# Side-chain swaps in a nanobody against a DUF1499 domain-containing protein

The target is a DUF1499 domain-containing protein from a Paracoccaceae bacterium, possibly just one domain of it: MGMDTSGQGMKSMTFWFLAILVLGVMAYIRHAPSDPTQWHVPIFVTENATYAGGAERFVAGDPGTLMQKLDQIIQSEPRSTQIAGQSEDGHVTYVVRTRWMGYPDYVTVQSAQNGIQIYSRLWFGKSDLGVNANRLDRWIAQLN

The starting binder is a nanobody (VHH) of 112 residues: EVQLVESGGGLVQAGGSLRLSCVASGITSLSKSMAWYRQPPGNERDWVATIDGDTTFYADSVKGRFTVSRDNAKNTLYLQMNSLEPEDTATYYCWDFKNAIWGQGTLVTVSS

Backbone model:
């Protein structure tokens, strides 16, 4: 049985406690500062790789052109914000947040001698459920 | 053609200090974002410090001991290394993010 008065009073109190806890966690995640000193560090990506919490990609081509094109693509991504650096300077970091919980993923793009290096990784949790890899592959498909 | 040439490396006693220079040629001004990396013997190249305009960033292992700076009039990037430890022994490289080039490196050896 779902809804009754006395048993539902205790279940309702528990529900509100859990709801407040979830809202508190969501607020914390959405308001947690993006500290550039933690995320805007140089990367060294020579090969494509996918991890439980992120992905690395190398894209061959002219670094200046690729940096500029990718910046336009990332700036168009919903819930993305540039937090440090500039694409024209060859090193830039963005935060991209998930739609419902606002989980931040950090994306760093860096020039290389014959292309660009891209590292996207989660801030919170053990697994991104493939989100970072799929996002990078979707973006890279647009560089053509 | 853009070229980076590091200098200032050498042998120094633990606790000592050393100042590295990276002179850029083939450009009218240093790139806004530049970095120092180092490669310890037998190990991979590790990031040390970055300067992005007037903002500086440091690896935890060197924070408080190393200072990156620039002199745009001389097209020169500097790394001031203080309180050197034997673990700082490495070849130090300058990196230009915009031009995507490395310098040739300068060897720093810290003796105990």
């Amino acid at each position: 049985m779902g809804m009754d008065t006395s048993g539902q009073g205790m279940k309702s109190m528990t529900f509100w406690f859990l709801a407040i806890l979830v809202l508190g966690v969501m607020a914390y995640i959405r308001h947690a500062p993006s500290d550039p000193t933690q995320w805007h560090v140089p990367i060294f990506v020579t090969e494509n790789a996918t991890y439980a919490g992120g992905a690395e990609r190398f894209v061959a081509g002219d670094p200046g052109t690729l940096m500029q094109k990718l910046d336009q693509i990332i700036q168009s991504e919903p819930r993305s914000t540039q937090i440090a650096g500039q694409s024209e300077d060859g090193h830039v970091t963005y935060v991209v947040r998930t739609r419902w919980m606002g989980y931040p993923d950090y994306v760093t793009v860096q020039s290389a001698q014959n292309g660009i290096q891209i590292y996207s990784r989660l801030w919170f949790g053990k697994s991104d459920l493939g989100v970072n890899a799929n996002r990078l592959d979707r973006w890279i498909a647009q560089l053509n | 053609e853009v070229q980076l040439v590091e200098s200032g490396g050498g042998l120094v006693q633990a606790g000592g200090s050393l100042r590295l220079s990276c002179v850029a040629s083939g450009i009218t001004s240093l790139s806004k974002s530049m970095a120092w990396y180092r490669q310890p013997p037998g190990n991979e190249r590790d990031w040390v410090a970055t300067i992005d305009g007037d903002t500086t960033f440091y690896a935890d292992s060197v924070k408080g001991r190393f200072t990156v700076s620039r002199d745009n009039a001389k097209n020169t990037l500097y790394l001031q290394m203080n309180s050197l430890e034997p673990e700082d022994t490495a070849t130090y490289y300058c990196w230009d993010f915009k031009n995507a080039i490395w310098g040739q490196g300068t060897l720093v050896t810290v003796s105990s």

The site draws on three stretches of the target: a helix and loop from Pro36 to Pro42, a segment from Ala84 to His91 that includes the acidic Glu88 and Asp89, and a strand running from Gln110 into a loop at Gln113. The nanobody meets it with its framework and its three variable loops, CDR1, CDR2 and CDR3. Numbering is sequential along each chain and follows no antibody scheme.

All structures and outcomes here are computed predictions, and none comes from an experiment. Each candidate is made from, and compared with, the parent sequence, meaning the best design so far.

## Candidate 1

Q: What does p.Phe97Leu do in the binder's CDR3?

A: It is predicted to be harmful. Phe97 rests against target Pro42, Gly90, His91 and Gln110, bridging all three stretches of the site, and makes a backbone hydrogen bond to target Ser111. The leucine version has no reliable pose, which suggests that hydrophobicity alone cannot replace the flat ring. The swap is dropped.

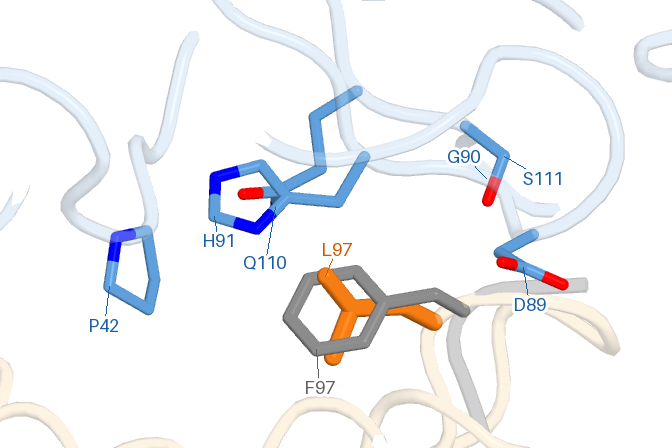
The swap p.Phe97Leu, old side chain gray and new one orange, with target Pro42, Gly90, His91 and Gln110 in blue. Throughout, dashed lines are the polar contacts of just the one model drawn; the text follows the consensus of the predictions, so the two can differ.

## Candidate 2

Q: How does the branched side chain of p.Phe97Val fare?

A: Predicted affinity falls, and the binder cannot be placed with confidence. Valine is short and branches next to the backbone, so it probably cannot span the space between target Pro42 and His91 as the ring does. The binder keeps Phe97.

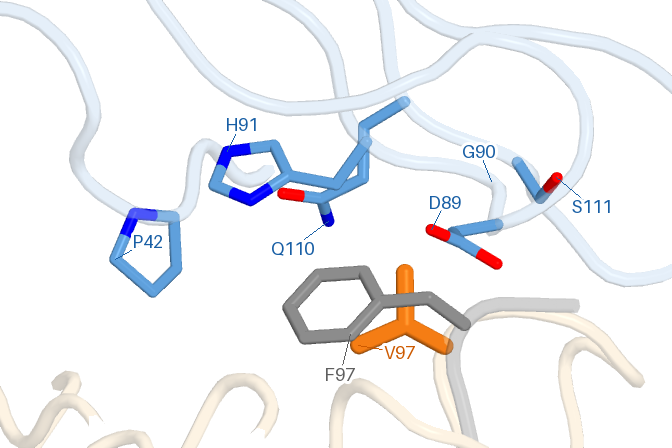
The swap p.Phe97Val among target Pro42, Gly90, His91 and Gln110.

## Candidate 3

Q: What follows from p.Ala100Gly, further along CDR3?

A: This is expected to hurt. Binder Ala100 lies against target Ala112, whereas glycine yields no dependable complex. Removing the methyl group may both cost a small hydrophobic contact and loosen the loop. Alanine stays.

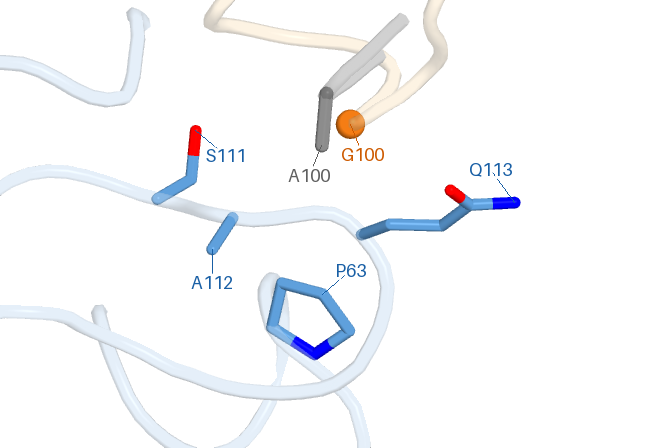
The swap p.Ala100Gly beside target Ser111, Ala112 and Gln113.

## Candidate 4

Q: What happens when p.Phe97His exchanges one aromatic ring for another?

A: The predicted effect is negative, so the parent sequence stands. The model no longer settles on a binding arrangement. Histidine is smaller and more polar than phenylalanine, and may be a poorer partner for the nonpolar surfaces of target Pro42 and Gly90.

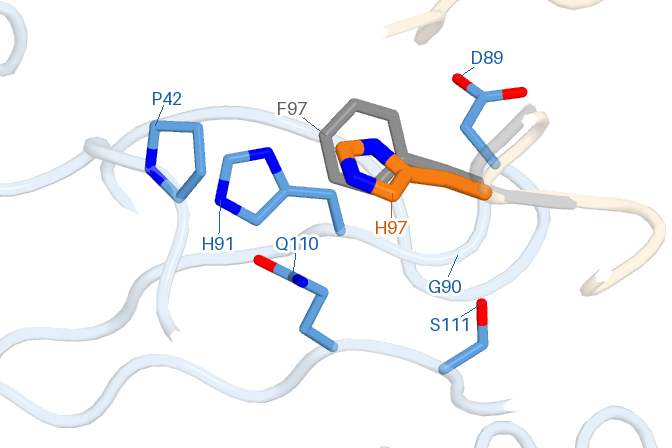
The swap p.Phe97His with target Pro42, Gly90, His91 and Gln110.

## Candidate 5

Q: What is the effect of reversing a CDR2 charge with p.Asp52Arg?

A: It is predicted to be harmful. Binder Asp52 sits near the like charge of target Asp89, so a positive residue looks attractive on paper. Yet arginine gives no trustworthy pose and is discarded. The contacts do not explain this, though the longer side chain may lack room.

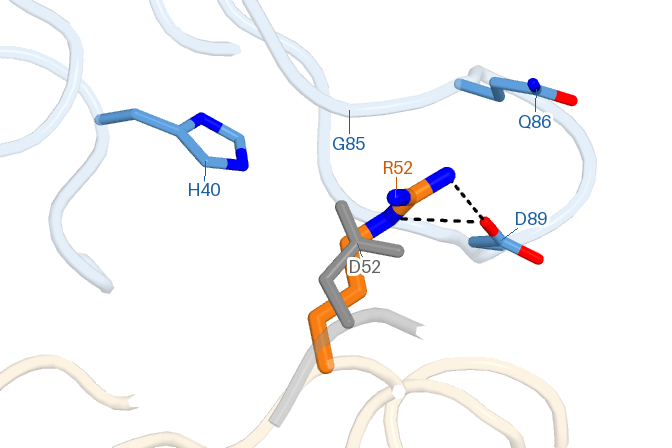
The swap p.Asp52Arg near target His40, Gly85, Gln86 and Asp89.

## Candidate 6

Q: How does CDR3 respond to the larger ring system of p.Phe97Trp?

A: Predicted affinity falls. The packing against target Pro42, Gly90, His91 and Gln110 gives way to an uncertain placement. Since smaller residues also do worse, this spot seems to select for shape as well as chemistry. Phenylalanine remains.

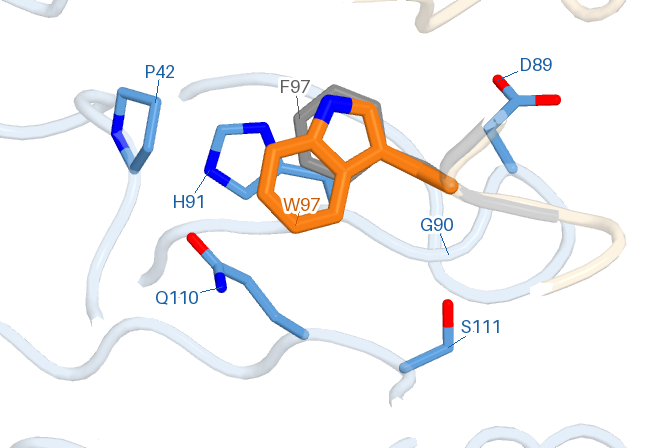
The swap p.Phe97Trp among target Pro42, Gly90, His91 and Gln110.

## Candidate 7

Q: What does a positive charge, introduced by p.Phe97Lys, do at this position?

A: It is expected to hurt and is not kept. Although target Asp89 is nearby, no convincing complex emerges. A flexible chain probably reproduces little of the ring's packing, and burying its charged tip would be costly.

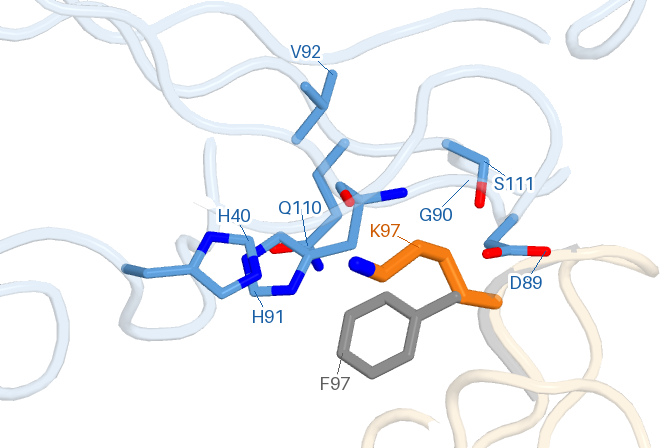
The p.Phe97Lys variant laid onto the parent sequence's pose, with target Asp89, Gly90, His91 and Gln110.

## Candidate 8

Q: In CDR1, what comes of p.Lys32His?

A: The predicted effect is negative. Binder Lys32 lies against target Asp89 and forms a salt bridge with it, while histidine leaves the pose in doubt. Being shorter and mostly uncharged at neutral pH, histidine is probably a poorer match for the carboxylate. Lysine is retained.

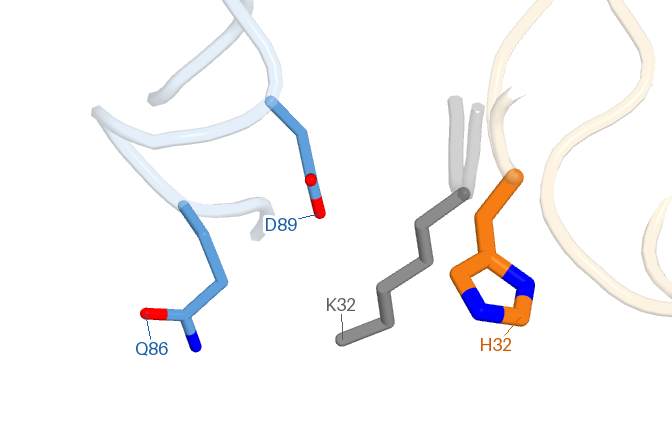
The swap p.Lys32His beside target Gln86 and Asp89.

## Candidate 9

Q: How does p.Ile101Pro in CDR3 affect the design?

A: It is predicted to be harmful, and isoleucine stays. Binder Ile101 only grazes target Gln113, so lost contact hardly explains why the proline version cannot be reliably placed. Proline restricts the backbone and removes an amide hydrogen, which may distort the loop.

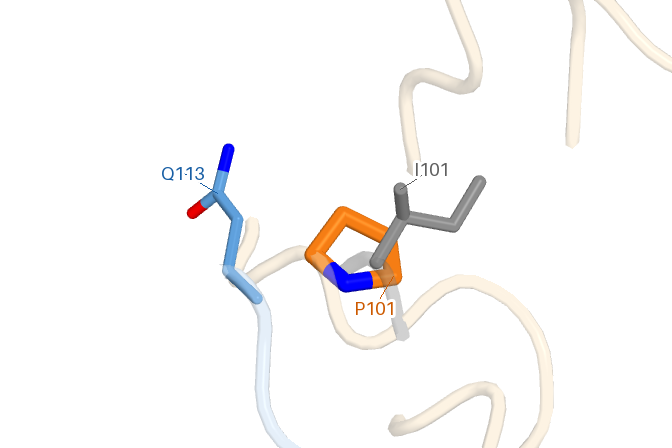
The swap p.Ile101Pro next to target Gln113.

## Candidate 10

Q: What does p.Asn99Arg change in the same loop?

A: The swap is predicted to be harmless, with no real gain. Neither asparagine nor arginine keeps a lasting contact with the target, which may be why the added size and charge are tolerated. The parent sequence is unchanged.

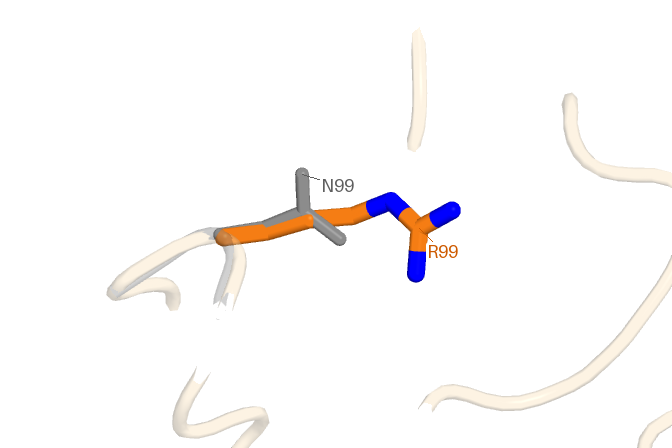
The swap p.Asn99Arg, with no target residue close enough to be drawn.

## Candidate 11

Q: What is the result of p.Lys98Val, one position earlier?

A: Predicted affinity falls. Binder Lys98 and target Asp89 share a hydrogen bond between their backbones, but with valine the complex is poorly defined. Valine has the same backbone groups, so the cause may be its branching or the loss of positive charge near an acidic patch. It is set aside.

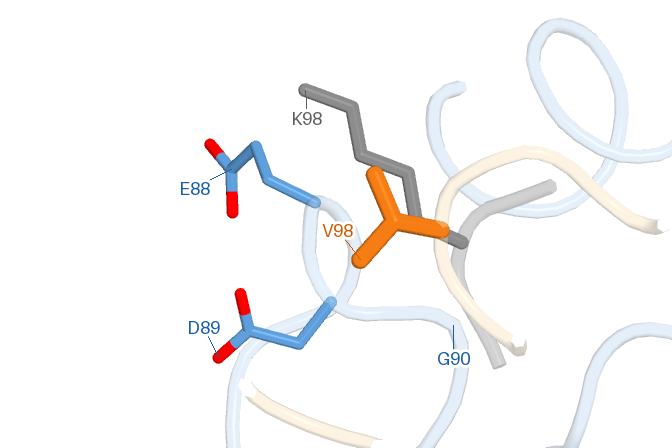
The swap p.Lys98Val with target Glu88, Asp89 and Gly90.

## Candidate 12

Q: What happens at the start of CDR3 with p.Trp95Pro?

A: This is expected to hurt. Binder Trp95 leans on target Ser111 and Ala112, and no credible pose is found with proline. The swap removes a broad ring and constrains the backbone, and either could be responsible. Tryptophan is kept.

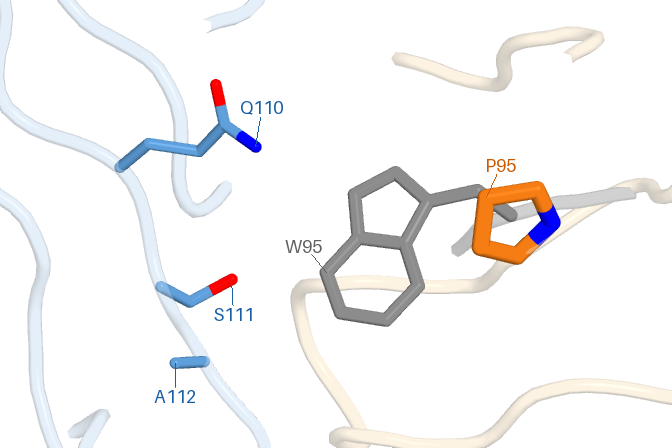
The p.Trp95Pro variant laid onto the parent sequence's pose, with target Gln110, Ser111 and Ala112.

## Candidate 13

Q: How does p.Lys98Arg in CDR3 compare with the parent sequence?

A: Predicted affinity is about the same. Arginine preserves the backbone hydrogen bond with target Asp89 and also rests against that residue. Elsewhere, binder Thr50 gains contact with target Pro42, while binder Ala100 loses its contact with target Ala112. Set beside valine, this suggests that a long, positive side chain suits the position. With no advantage to arginine, lysine stays.

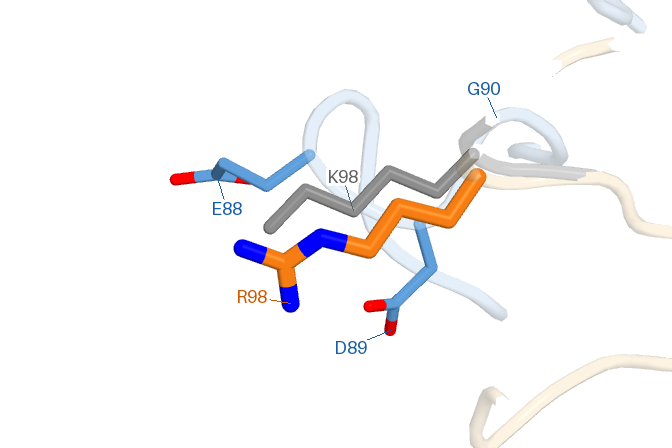
The swap p.Lys98Arg with target Glu88, Asp89 and Gly90.

## Candidate 14

Q: What does p.Ser33Trp do in CDR1?

A: Its predicted effect is negative. Binder Ser33 just brushes target Asp89, and tryptophan leaves the binder without a clear placement. A large ring may crowd this part of the interface, since a light contact need not mean spare room. Serine remains.

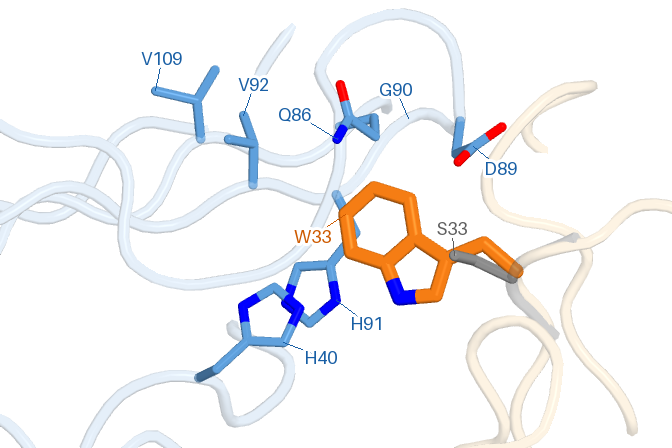
The p.Ser33Trp variant laid onto the parent sequence's pose, with target His40, Asp89, Gly90 and His91.

## Candidate 15

Q: What follows when p.Phe57Tyr adds a hydroxyl group in CDR2?

A: Predicted affinity rises. Binder Phe57 lies against target Thr37, and tyrosine extends that packing to target Pro36 and His40. Binder Asp52 also gains a hydrogen bond to the backbone of target Gly85. The longer, polar-tipped ring plausibly covers this partly polar patch more fully. This candidate becomes the parent sequence.

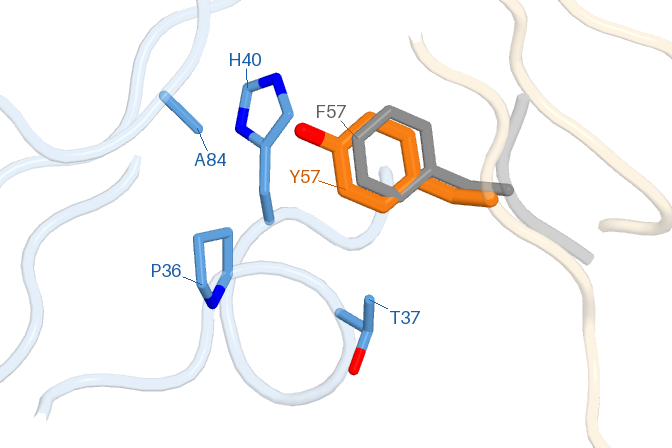
The swap p.Phe57Tyr with target Pro36, Thr37, His40 and Ala84.

## Candidate 16

Q: With Tyr57 now in the binder, how does p.Phe97Leu fare?

A: It is predicted to be very harmful. Once again, replacing the ring that contacts target Pro42, Gly90, His91 and Gln110 leaves no reliable pose. The wider CDR2 contact apparently cannot make up for that loss, and the binder keeps Phe97.

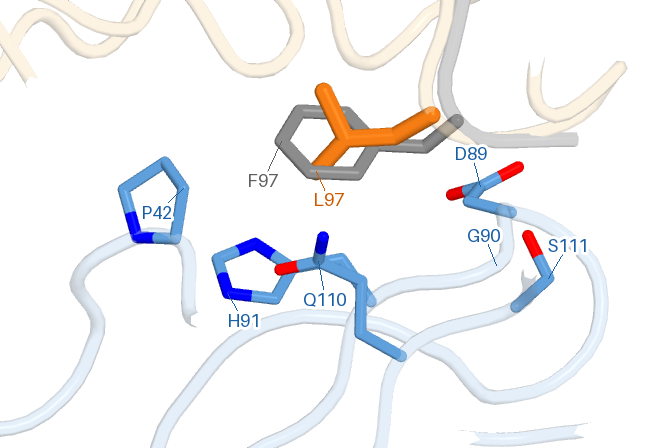
The swap p.Phe97Leu among target Pro42, Gly90, His91 and Gln110.

## Candidate 17

Q: What is the effect of p.Ser31Pro in CDR1?

A: It is expected to help greatly. Neither serine nor proline has a persistent target contact, so direct packing does not explain the gain. Binder Asp52 trades its hydrogen bond to the backbone of target Gly85 for one to target His40, and is no longer close to the like charge of target Asp89. Binder Phe97 loses its backbone hydrogen bond to target Ser111. Proline may stiffen CDR1 in a shape that seats the neighbouring loops with less repulsion. The swap joins Tyr57 in the parent sequence.

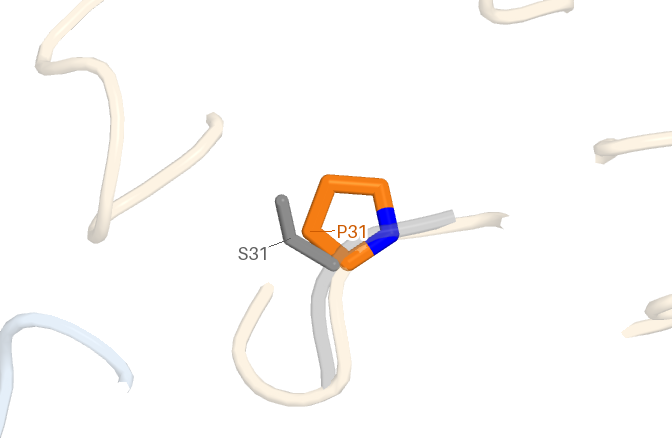
The swap p.Ser31Pro, with no target residue close enough to be drawn.

## Candidate 18

Q: What comes of p.Tyr57Ser in CDR2?

A: Predicted affinity falls. Tyrosine's packing against target Pro36, Thr37 and His40 disappears, and serine makes no consistent contact. Binder Lys32 stops packing against target Asp89, and binder Asp52 loses its hydrogen bond to target His40. Binder Tyr37 shifts from target Pro42 to Phe44, gaining hydrogen bonds to the target's Gln110 and Ile43 backbone. These seem not to compensate, suggesting that position 57 needs the ring as well as the hydroxyl. Tyrosine stays.

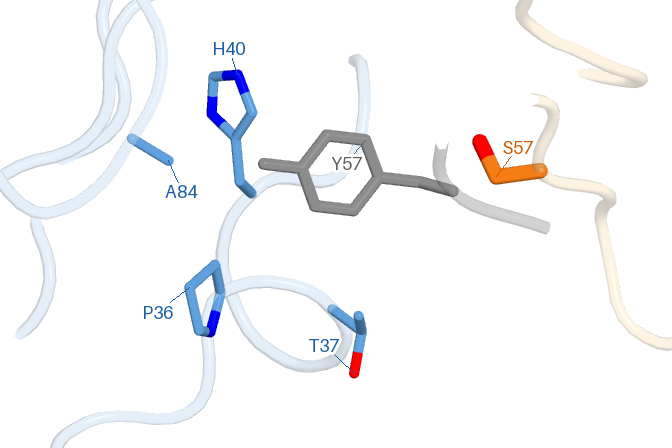
The swap p.Tyr57Ser with target Pro36, Thr37, His40 and Ala84.

## The final design

The best design overall is candidate 17, carrying p.Ser31Pro + p.Phe57Tyr: EVQLVESGGGLVQAGGSLRLSCVASGITSLPKSMAWYRQPPGNERDWVATIDGDTTYYADSVKGRFTVSRDNAKNTLYLQMNSLEPEDTATYYCWDFKNAIWGQGTLVTVSS

Its predicted binding is far better than that of the starting nanobody, although the modelled interface is only moderately confident.

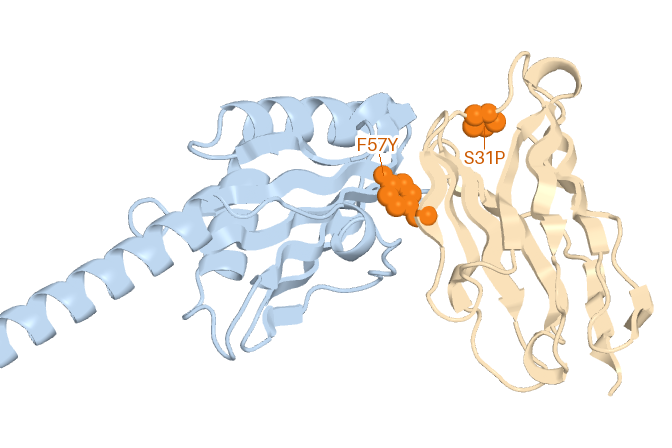
The whole final complex, with the target pale blue, the binder pale orange, and binder Pro31 and Tyr57 as orange spheres.

## What this target wants from a binder

The predictions favor phenylalanine at binder position 97, against target Pro42, Gly90, His91 and Gln110, and tyrosine at position 57, across target Pro36, Thr37 and His40. They also favor proline at position 31, probably for its effect on loop shape. The binder's framework residues Tyr37 and Trp47 cover target Pro42, though neither is varied here.

Around target Asp89, they favor long, positive binder side chains: lysine at 32, and lysine or arginine at 98. Binder Asp52 supplies a hydrogen bond to target His40, and the small binder Ala100 fits against target Ala112 and Gln113, with a backbone hydrogen bond to the latter. Binder position 99 tolerates arginine.

The binder swaps to avoid, on these predictions, are leucine, valine, histidine, tryptophan or lysine at 97, histidine at 32, valine at 98, and proline at 95 or 101. The same goes for adding bulk with tryptophan at 33 or arginine at 52, and for trimming to serine at 57 or glycine at 100.